# Mutating a nanobody against an archaeal RelE/ParE family toxin

Target, an archaeal type II toxin-antitoxin system RelE/ParE family toxin: MIYTLIFRENWDRYFSKMDRMTQERIWKKIMQLKNEGSYRGLRYGVNLCVVEVGQHRICFSVDEKQKTKKIYFIGDHKEYEKWYMSF

Starting nanobody: QVQLVESGGGLVQAGGSLRLSCAASGSDVSKYISGWYRQAPGKQRELVAAILRTGVTHYADSVKGRFTISRDNAKNTVYLQMNSLKPGDTAVYYCNLNVSTRFSDRLYWGQGTQVTVSS

The predicted pose of the binder on its target:
């Protein structure tokens, strides 16, 4: 099963500042999301999933009807907590 | 009403080059992540190249070093320069623009352009 990836505005706020090698590593993980998978949820009542690449987290939603995954956020632990608390 | 029109596909001998163009109308390409996807018969569609709004580029391992994605904001066009083509690059190539906002998801595809690489 293949999903189309969609990117939320400002998804790359922190990603764009990472060094090239880190960006490439994370990008490979993002591309794997086009495949079907099982993911940890962000928290109860929020329809977002999270996957980790080293010290970084990728937060996204899954729309099974449209077969899309929407990338909301990528960042390290500190950036993730700041983003997470803005909910 | 955003429209994407791909051009530049065709038949080429192995080792040859092609340049694909994706002319957009109805919105500025600079607002989007732009990408080129390809789909060969009986295979799943795969992303071959992406260019982020920042200009940073990413490529599938199978095309790295041979393909170059670029964007000309003044012409509102995204390009894929394909060098050192191989028979395995044979596919329909699709241009894609996408961005999601809090108000809407915007996802656009072109109709595709055929690339055939003969040995």
């Amino acid at each position: 099963m293949i999903y189309t990836l969609i990117f939320r505005e400002n998804w790359d706020r922190y990603f764009s500042k990472m060094d090239r090698m880190t960006q490439e590593r994370i990008w490979k993980k993002i591309m794997q999301l086009k495949n079907e998978g099982s993911y940890r949820g962000l928290r109860y009542g929020v329809n977002l999933c999270v996957v980790e690449v080293g010290q970084h987290r990728i937060c996204f939603s899954v729309d099974e009807k449209q077969k899309t995954k929407k990338i909301y956020f990528i960042g390290d632990h500190k950036e993730y907590e700041k983003w997470y608390m803005s909910f | 009403q955003v429209q994407l029109v791909e051009s530049g596909g065709g038949l080429v001998q192995a080792g040859g080059s092609l340049r694909l163009s994706c002319a957009a109308s109805g919105s500025d390409v600079s607002k989007y992540i732009s990408g080129w996807y390809r789909q060969a018969p009986g295979k799943q569609r795969e992303l071959v190249a992406a260019i982020l709004r920042t200009g940073v580029t990413h490529y599938a391992d199978s095309v790295k070093g041979r393909f170059t994605i670029s964007r000309d904001n003044a012409k509102n066009t995204v390009y894929l320069q394909m060098n050192s083509l191989k028979p395995g690059d044979t596919a329909v190539y699709y241009c894609n623009l996408n961005v999601s906002t809090r108000f809407s998801d915007r996802l656009y595809w072109g109709q595709g352009t055929q690339v055939t690489v003969s040995s």

The site spans helices and strands. The nanobody's CDR2 covers the target's helical W11, F15 and W27, while CDR3 follows the target strand around F7 and R8. Numbering is sequential along each chain, not by an antibody scheme, and mutations are always in the nanobody.

All structures and outcomes here are model predictions, with no experimental test. Each mutant is built on and compared with the incumbent, the best design so far.

## 1. A50Y

A50, in CDR2, packs against target W27. Tyrosine here is predicted to bind much worse. No reliable pose emerges, perhaps because a gap that fits a methyl group cannot take a ring.

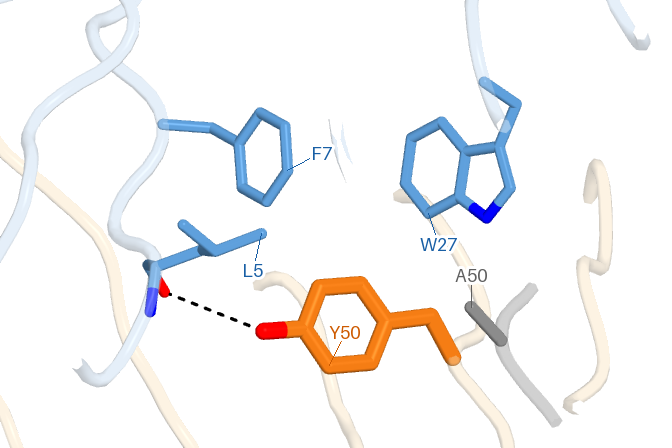
A50Y near target L5, F7 and W27, with the old side chain gray, the new one orange and target residues blue. These views use one predicted model apiece and draw its polar contacts as dashes; a bond that most other predictions lack is treated as absent in the text.

## 2. H58G + R102P

H58, in CDR2, rests on target Q23 and W27 and hydrogen-bonds to target E24; R102, in CDR3, grazes target R8. The modelled interaction gets far weaker, and placement becomes uncertain. Removing a well-engaged side chain at 58 is the likelier cause, though the mutations are not separated.

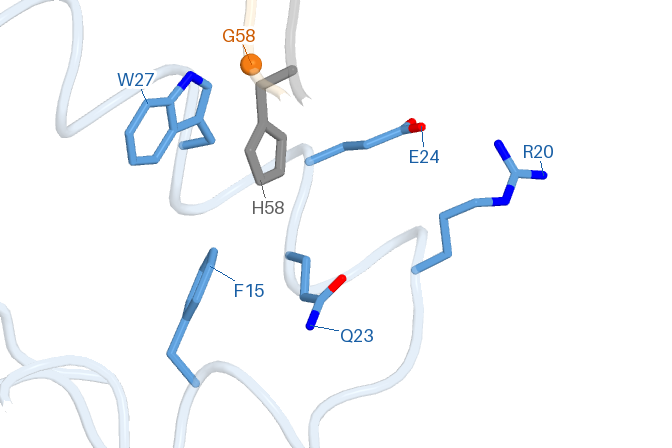
H58G with target F15, R20, Q23, E24 and W27.

## 3. V56Y + H58I

V56, in CDR2, only brushes target R20 and Q23, while H58 contacts target Q23, E24 and W27. This pair is expected to hurt badly. With no dependable pose, either tyrosine's bulk or isoleucine's branching near the backbone could be responsible.

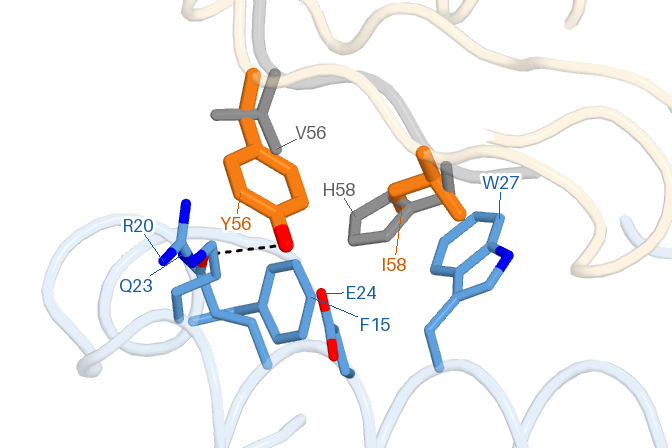
V56Y + H58I with target F15, R20, Q23, E24 and W27.

## 4. I33Y

I33, in CDR1, lies against target F7 and W11. The mutant is predicted to bind worse and has no convincing pose. A long, rigid ring may crowd these aromatics.

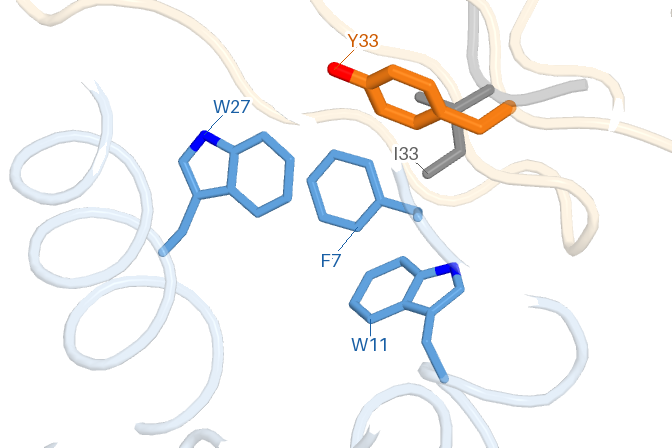
I33Y with target F7, W11 and W27.

## 5. H58L

H58 still touches target Q23 and W27 and hydrogen-bonds to target E24. With leucine, the modelled interaction gets much stronger, and this mutant becomes the incumbent.

L58 packs on target W11, F15 and W27, suggesting that nonpolar contact with this aromatic cluster outweighs the lost hydrogen bond. The pose also shifts: framework Y37 hydrogen-bonds to the backbone of target L5, and Q44 to target T4. D61 loses its salt bridge to target K28, and A50 and I33 leave target W27 and F7, respectively.

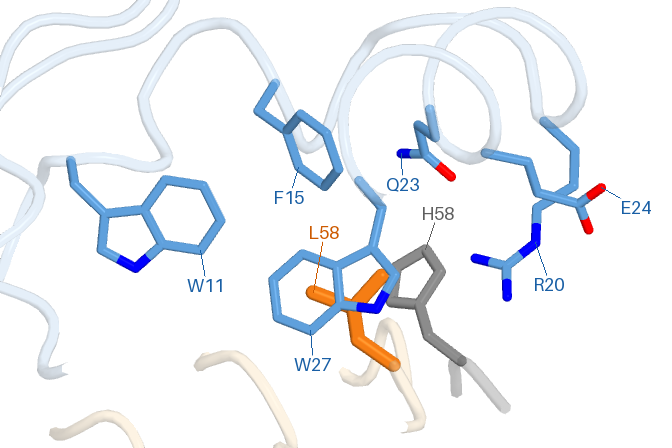
H58L with target W11, F15, R20, Q23, E24 and W27.

## 6. R102P

R102 now makes hydrogen bonds through its backbone to target R8 and to the backbone of target S86. Proline leaves predicted binding about the same, so the incumbent stays. P102 merely skims target E9, which S100 now packs against. The arginine's bonds seem dispensable, which fits H58G being the problem in mutant 2, although the pose has since changed.

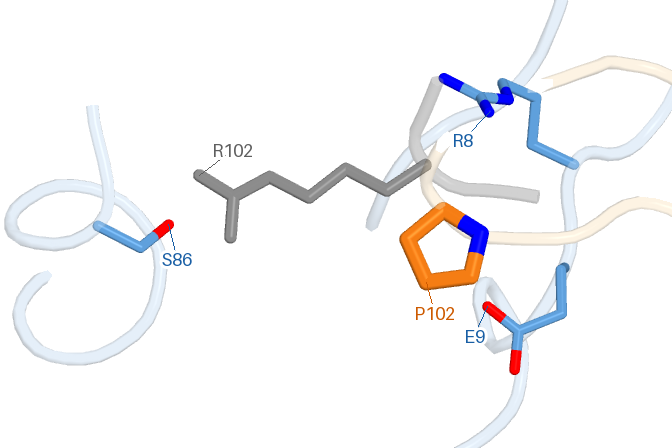
R102P with target R8, E9 and S86.

## 7. T54S + T101I

T54, in CDR2, touches target S16, and the backbone of T101, in CDR3, hydrogen-bonds to target R8. Little change is expected, and neither mutation is kept. S54 hardly reaches target S16, and I101 has no stable contact. D105 trades its salt bridge to target K70 for contacts with target R8 and E9, so losses and gains may cancel.

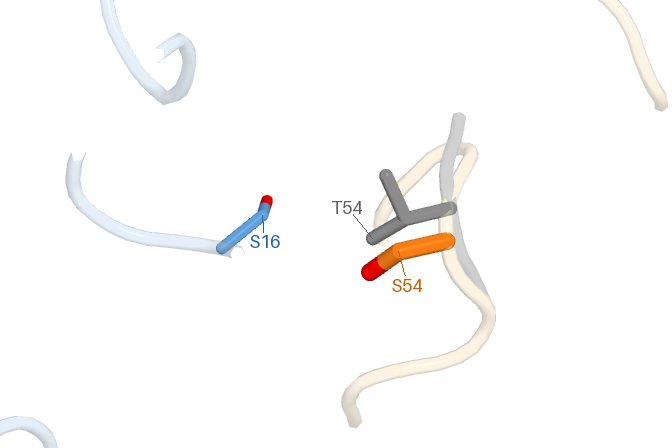
T54S beside target S16.

## 8. V56Y + L107V

V56 sits at the fringe of target R20 and Q23, and L107, in CDR3, packs on target I6. Predicted binding is far worse. Y56 packs on both its neighbours and hydrogen-bonds to target Q23, while V107 retains target I6. However, the pose moves, breaking the bonds from Q44 to target T4 and K67 and from R45 to target T4. The local gain may cost the framework its hold.

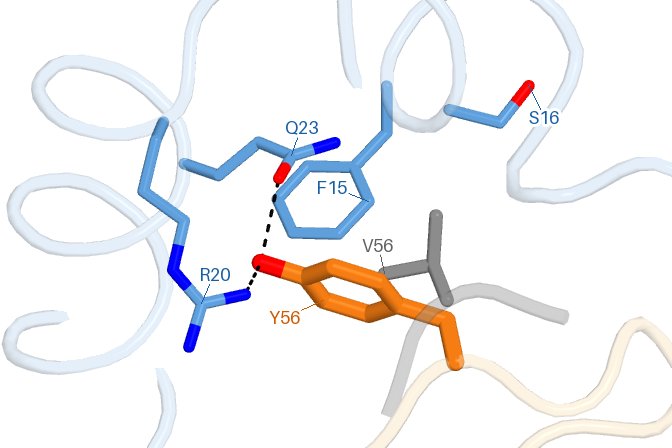
V56Y with target F15, S16, R20 and Q23.

## 9. Y32H + L58P

Y32, in CDR1, leans on target E9, and L58 on target W11, F15 and W27. The modelled interaction weakens. H32 scarcely meets target E9, P58 keeps only target W27, and the T57 backbone loses its bond to target R20. Proline probably covers the cluster poorly and may distort the strand, though Y32H could contribute.

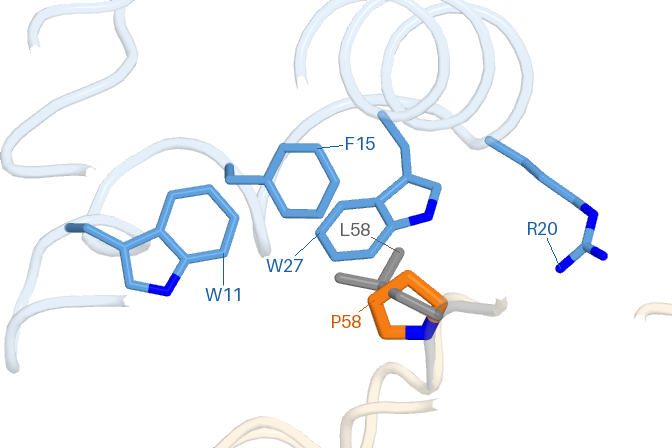
L58P with target W11, F15, R20 and W27.

## 10. V99D

V99, in CDR3, has only glancing contact with target E9. Aspartate is expected to help, giving a new incumbent.

D99 makes no lasting target contact, so the benefit is presumably indirect, perhaps through loop shape. I33 gains packing on target D12 and L52 on target S16. The backbone hydrogen bond to target R8 passes from T101 to D105, which leaves target K70.

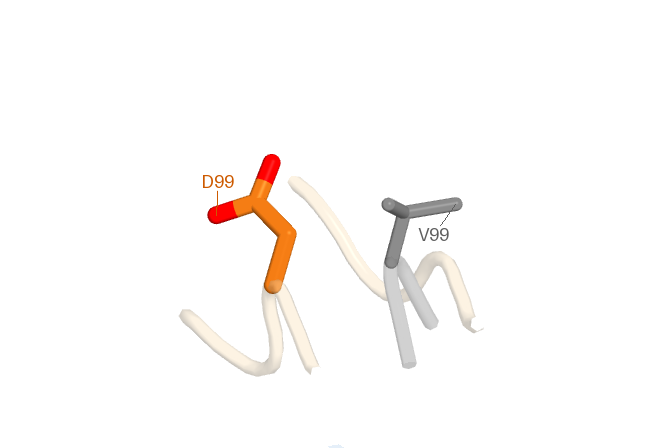
V99D, with no target residue close enough to draw.

## 11. T54H + N98M

T54 now just brushes target S16, and N98, in CDR3, hydrogen-bonds to the backbone of target F7. Together the mutations are expected to hurt greatly, and no trustworthy pose results. Methionine cannot reproduce the amide's hydrogen bond, a plausible cause, though histidine's part is unknown.

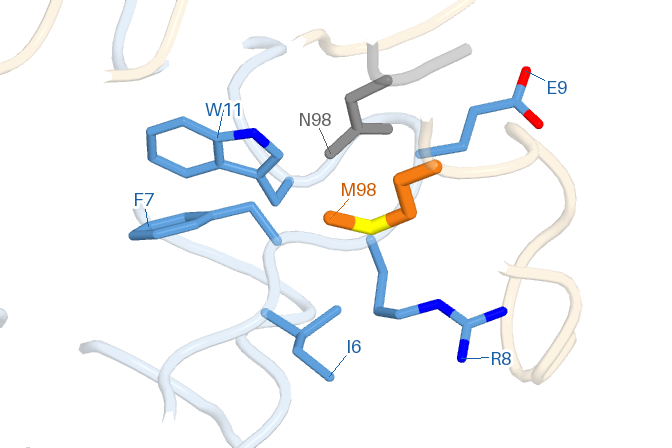
N98M with target I6, F7, R8, E9 and W11.

## 12. S100L + L107T

S100, in CDR3, hydrogen-bonds to the backbone of target F7 and packs on target R8 and E9; L107 now rests on target R8. The mutant is predicted to bind much worse. L100 keeps the packing without the hydrogen bond, T107 bonds to target R8, and L52 leaves target S16. Losing serine's bond may matter, but so may losing leucine's nonpolar surface at 107.

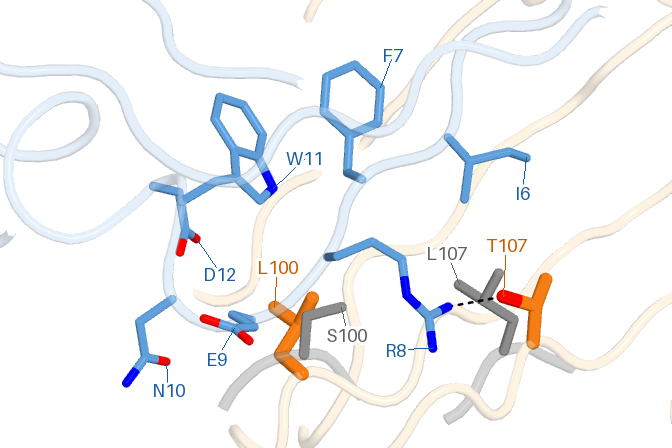
S100L + L107T with target I6 through D12.

## 13. N98Q + T101S

N98 hydrogen-bonds to the backbone of target F7, while T101 lightly touches target E9 and N10. The modelled interaction gets stronger, and both mutations enter the incumbent.

Q98 hydrogen-bonds to the backbones of target F7 and E9 and to target W11, and packs on target F7. S101 has no persistent contact. Glutamine's extra methylene plausibly brings the amide within reach of more partners, but neither mutation is tested alone.

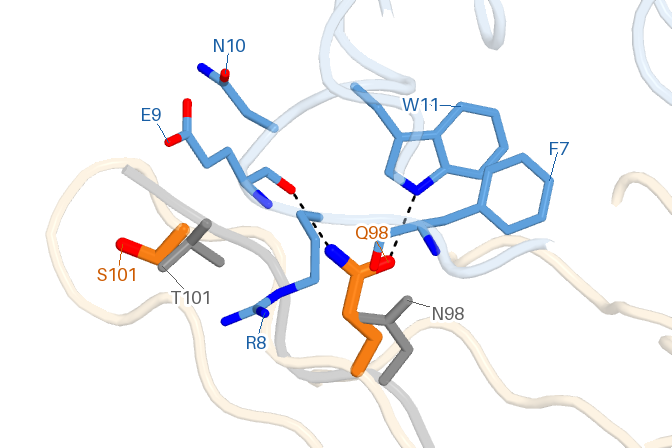
N98Q + T101S with target F7, R8, E9, N10 and W11.

## 14. S100I

S100 now pairs backbone to backbone with target N10. Isoleucine is predicted to bind far worse, with no settled pose. Because the bond does not use the side chain, the likely problem is bulk or altered loop shape, consistent with the leucine in mutant 12.

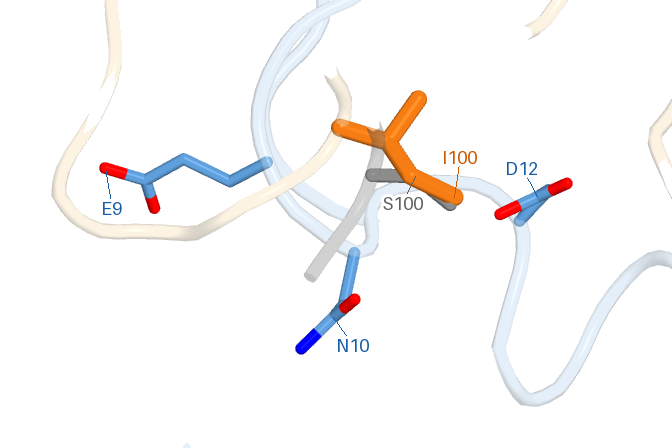
S100I with target E9, N10 and D12.

## 15. Y59F + R102Q

The backbone of Y59, in CDR2, hydrogen-bonds to target W27, and R102 grazes target E9 and N10. The modelled interaction becomes much weaker. Q102 forms backbone hydrogen bonds with target R8 and E9, but the pose shifts, F59 loses the bond, and Y37 leaves target L5 and I6. The contacts do not explain why removing a hydroxyl would disturb a backbone bond, and either mutation could drive the shift.

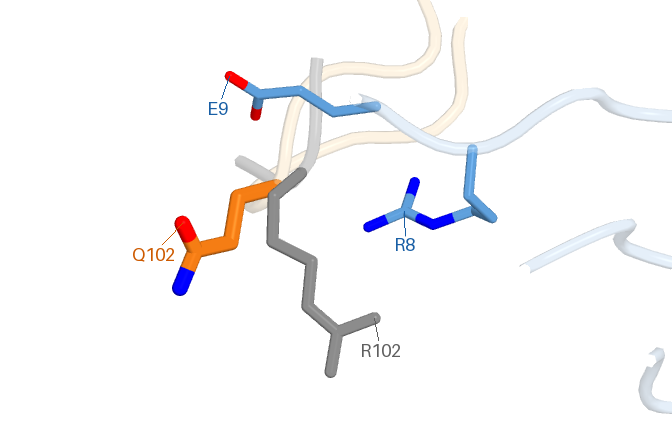
R102Q with target R8 and E9, the old binder laid onto the new pose.

## 16. L58A

L58 packs on target F15 and W27. Alanine is expected to hurt severely, and the model cannot place the nanobody reliably. A methyl group is probably too short to fill the space against these rings.

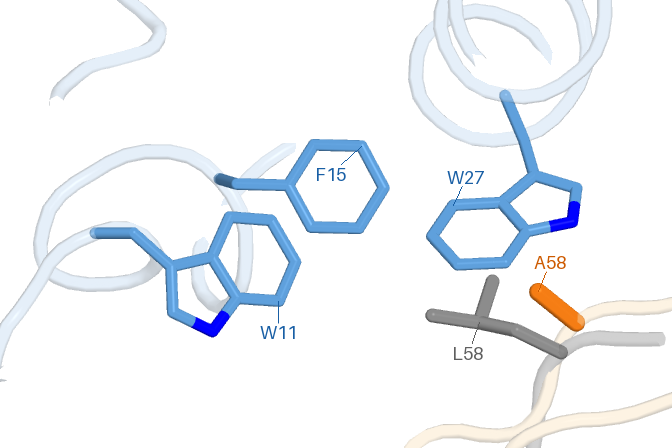
L58A with target W11, F15 and W27.

## 17. R102Y + L107P

R102 is marginally in contact with target E9 and N10, and L107 lies on target R8. Predicted binding drops sharply. Y102 only skims target R8, P107 has no consistent contact, and the D105 backbone loses its bond to target R8. Since 102 tolerated proline earlier, disruption at 107 is the likelier explanation.

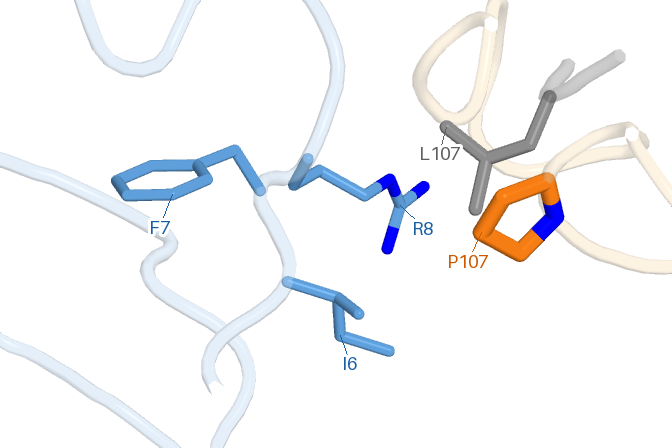
L107P with target I6, F7 and R8.

## 18. V56Y + Q98F

V56 packs on target Q23, while Q98 hydrogen-bonds to target F7, E9 and W11. The mutant is predicted to bind much worse and lacks a credible pose. Phenylalanine cannot make the amide's bonds, but V56Y accompanies a large loss each time it appears, so both are suspect.

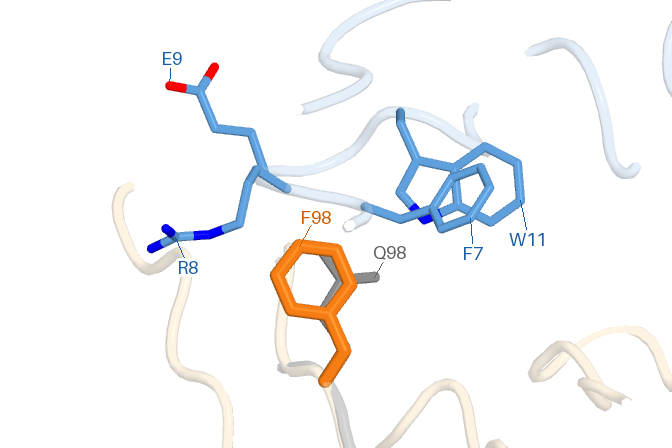
Q98F with target F7, R8, E9 and W11, the variant laid onto the earlier design's pose.

## 19. L52I + Y59I

L52, in CDR2, packs on target W11, F15 and S16, and the Y59 backbone bonds to target W27. The modelled interaction gets far weaker. In a shifted pose, I52 retains only target W11 and I59 has no steady partner. Branching near the backbone may shorten the reach at 52, although the change at 59 could matter as much.

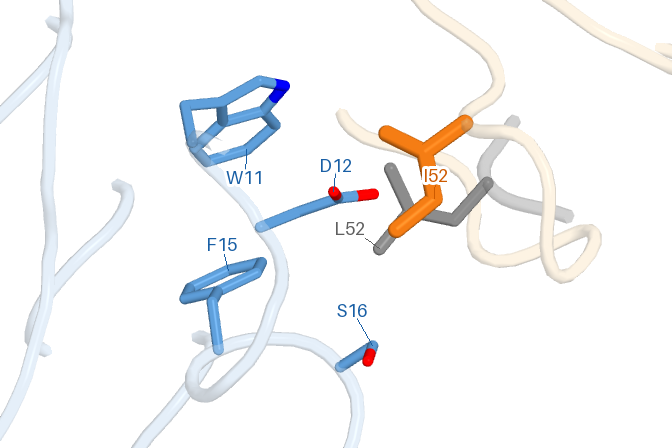
L52I with target W11, D12, F15 and S16.

## The final design

The best design is mutant 13, carrying H58L + N98Q + V99D + T101S. It has a confidently modelled interface and is predicted to bind far better than the start.

Final nanobody: QVQLVESGGGLVQAGGSLRLSCAASGSDVSKYISGWYRQAPGKQRELVAAILRTGVTLYADSVKGRFTISRDNAKNTVYLQMNSLKPGDTAVYYCNLQDSSRFSDRLYWGQGTQVTVSS

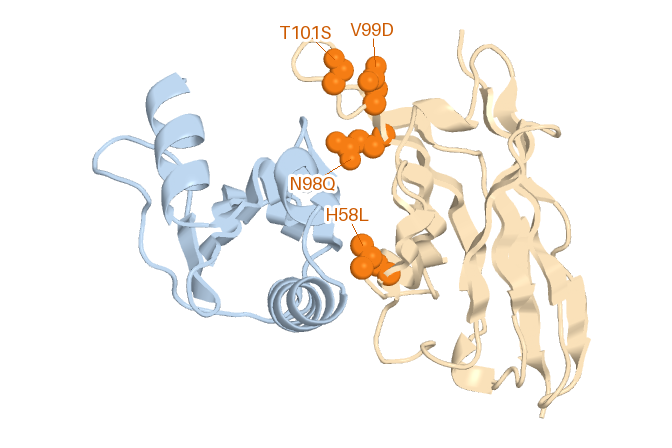
The whole final complex, with the target pale blue, the nanobody pale orange and side chains that differ from the start as orange spheres.

## What this target wants

The predictions favor medium-sized aliphatic side chains on the target's aromatic cluster of W11, F15 and W27. Leucine at 58 is best supported, with I33, L47 and L52 packing alongside. At the edges, R53 and K64 form salt bridges with target D12 and E24.

Along the target's strand and following loop, they favor hydrogen bonding: an amide at 98, apparently best as glutamine, a small serine at 100, and framework Y37, Q44 and R45 holding target T4 and L5. D105 and L107 cover target R8, and aspartate at 99 seems to help indirectly. Positions 54, 101 and 102 tolerate some substitutions.

The predictions argue against tyrosine at 33 or 50, shrinking 58, and bulky nonpolar residues at 100. On evidence from paired mutations only, they also disfavor tyrosine at 56, nonpolar residues at 98, and replacing L52, Y59 or L107. New local contacts appear to be a poor trade when they come with the loss of the framework's bonds to the target strand.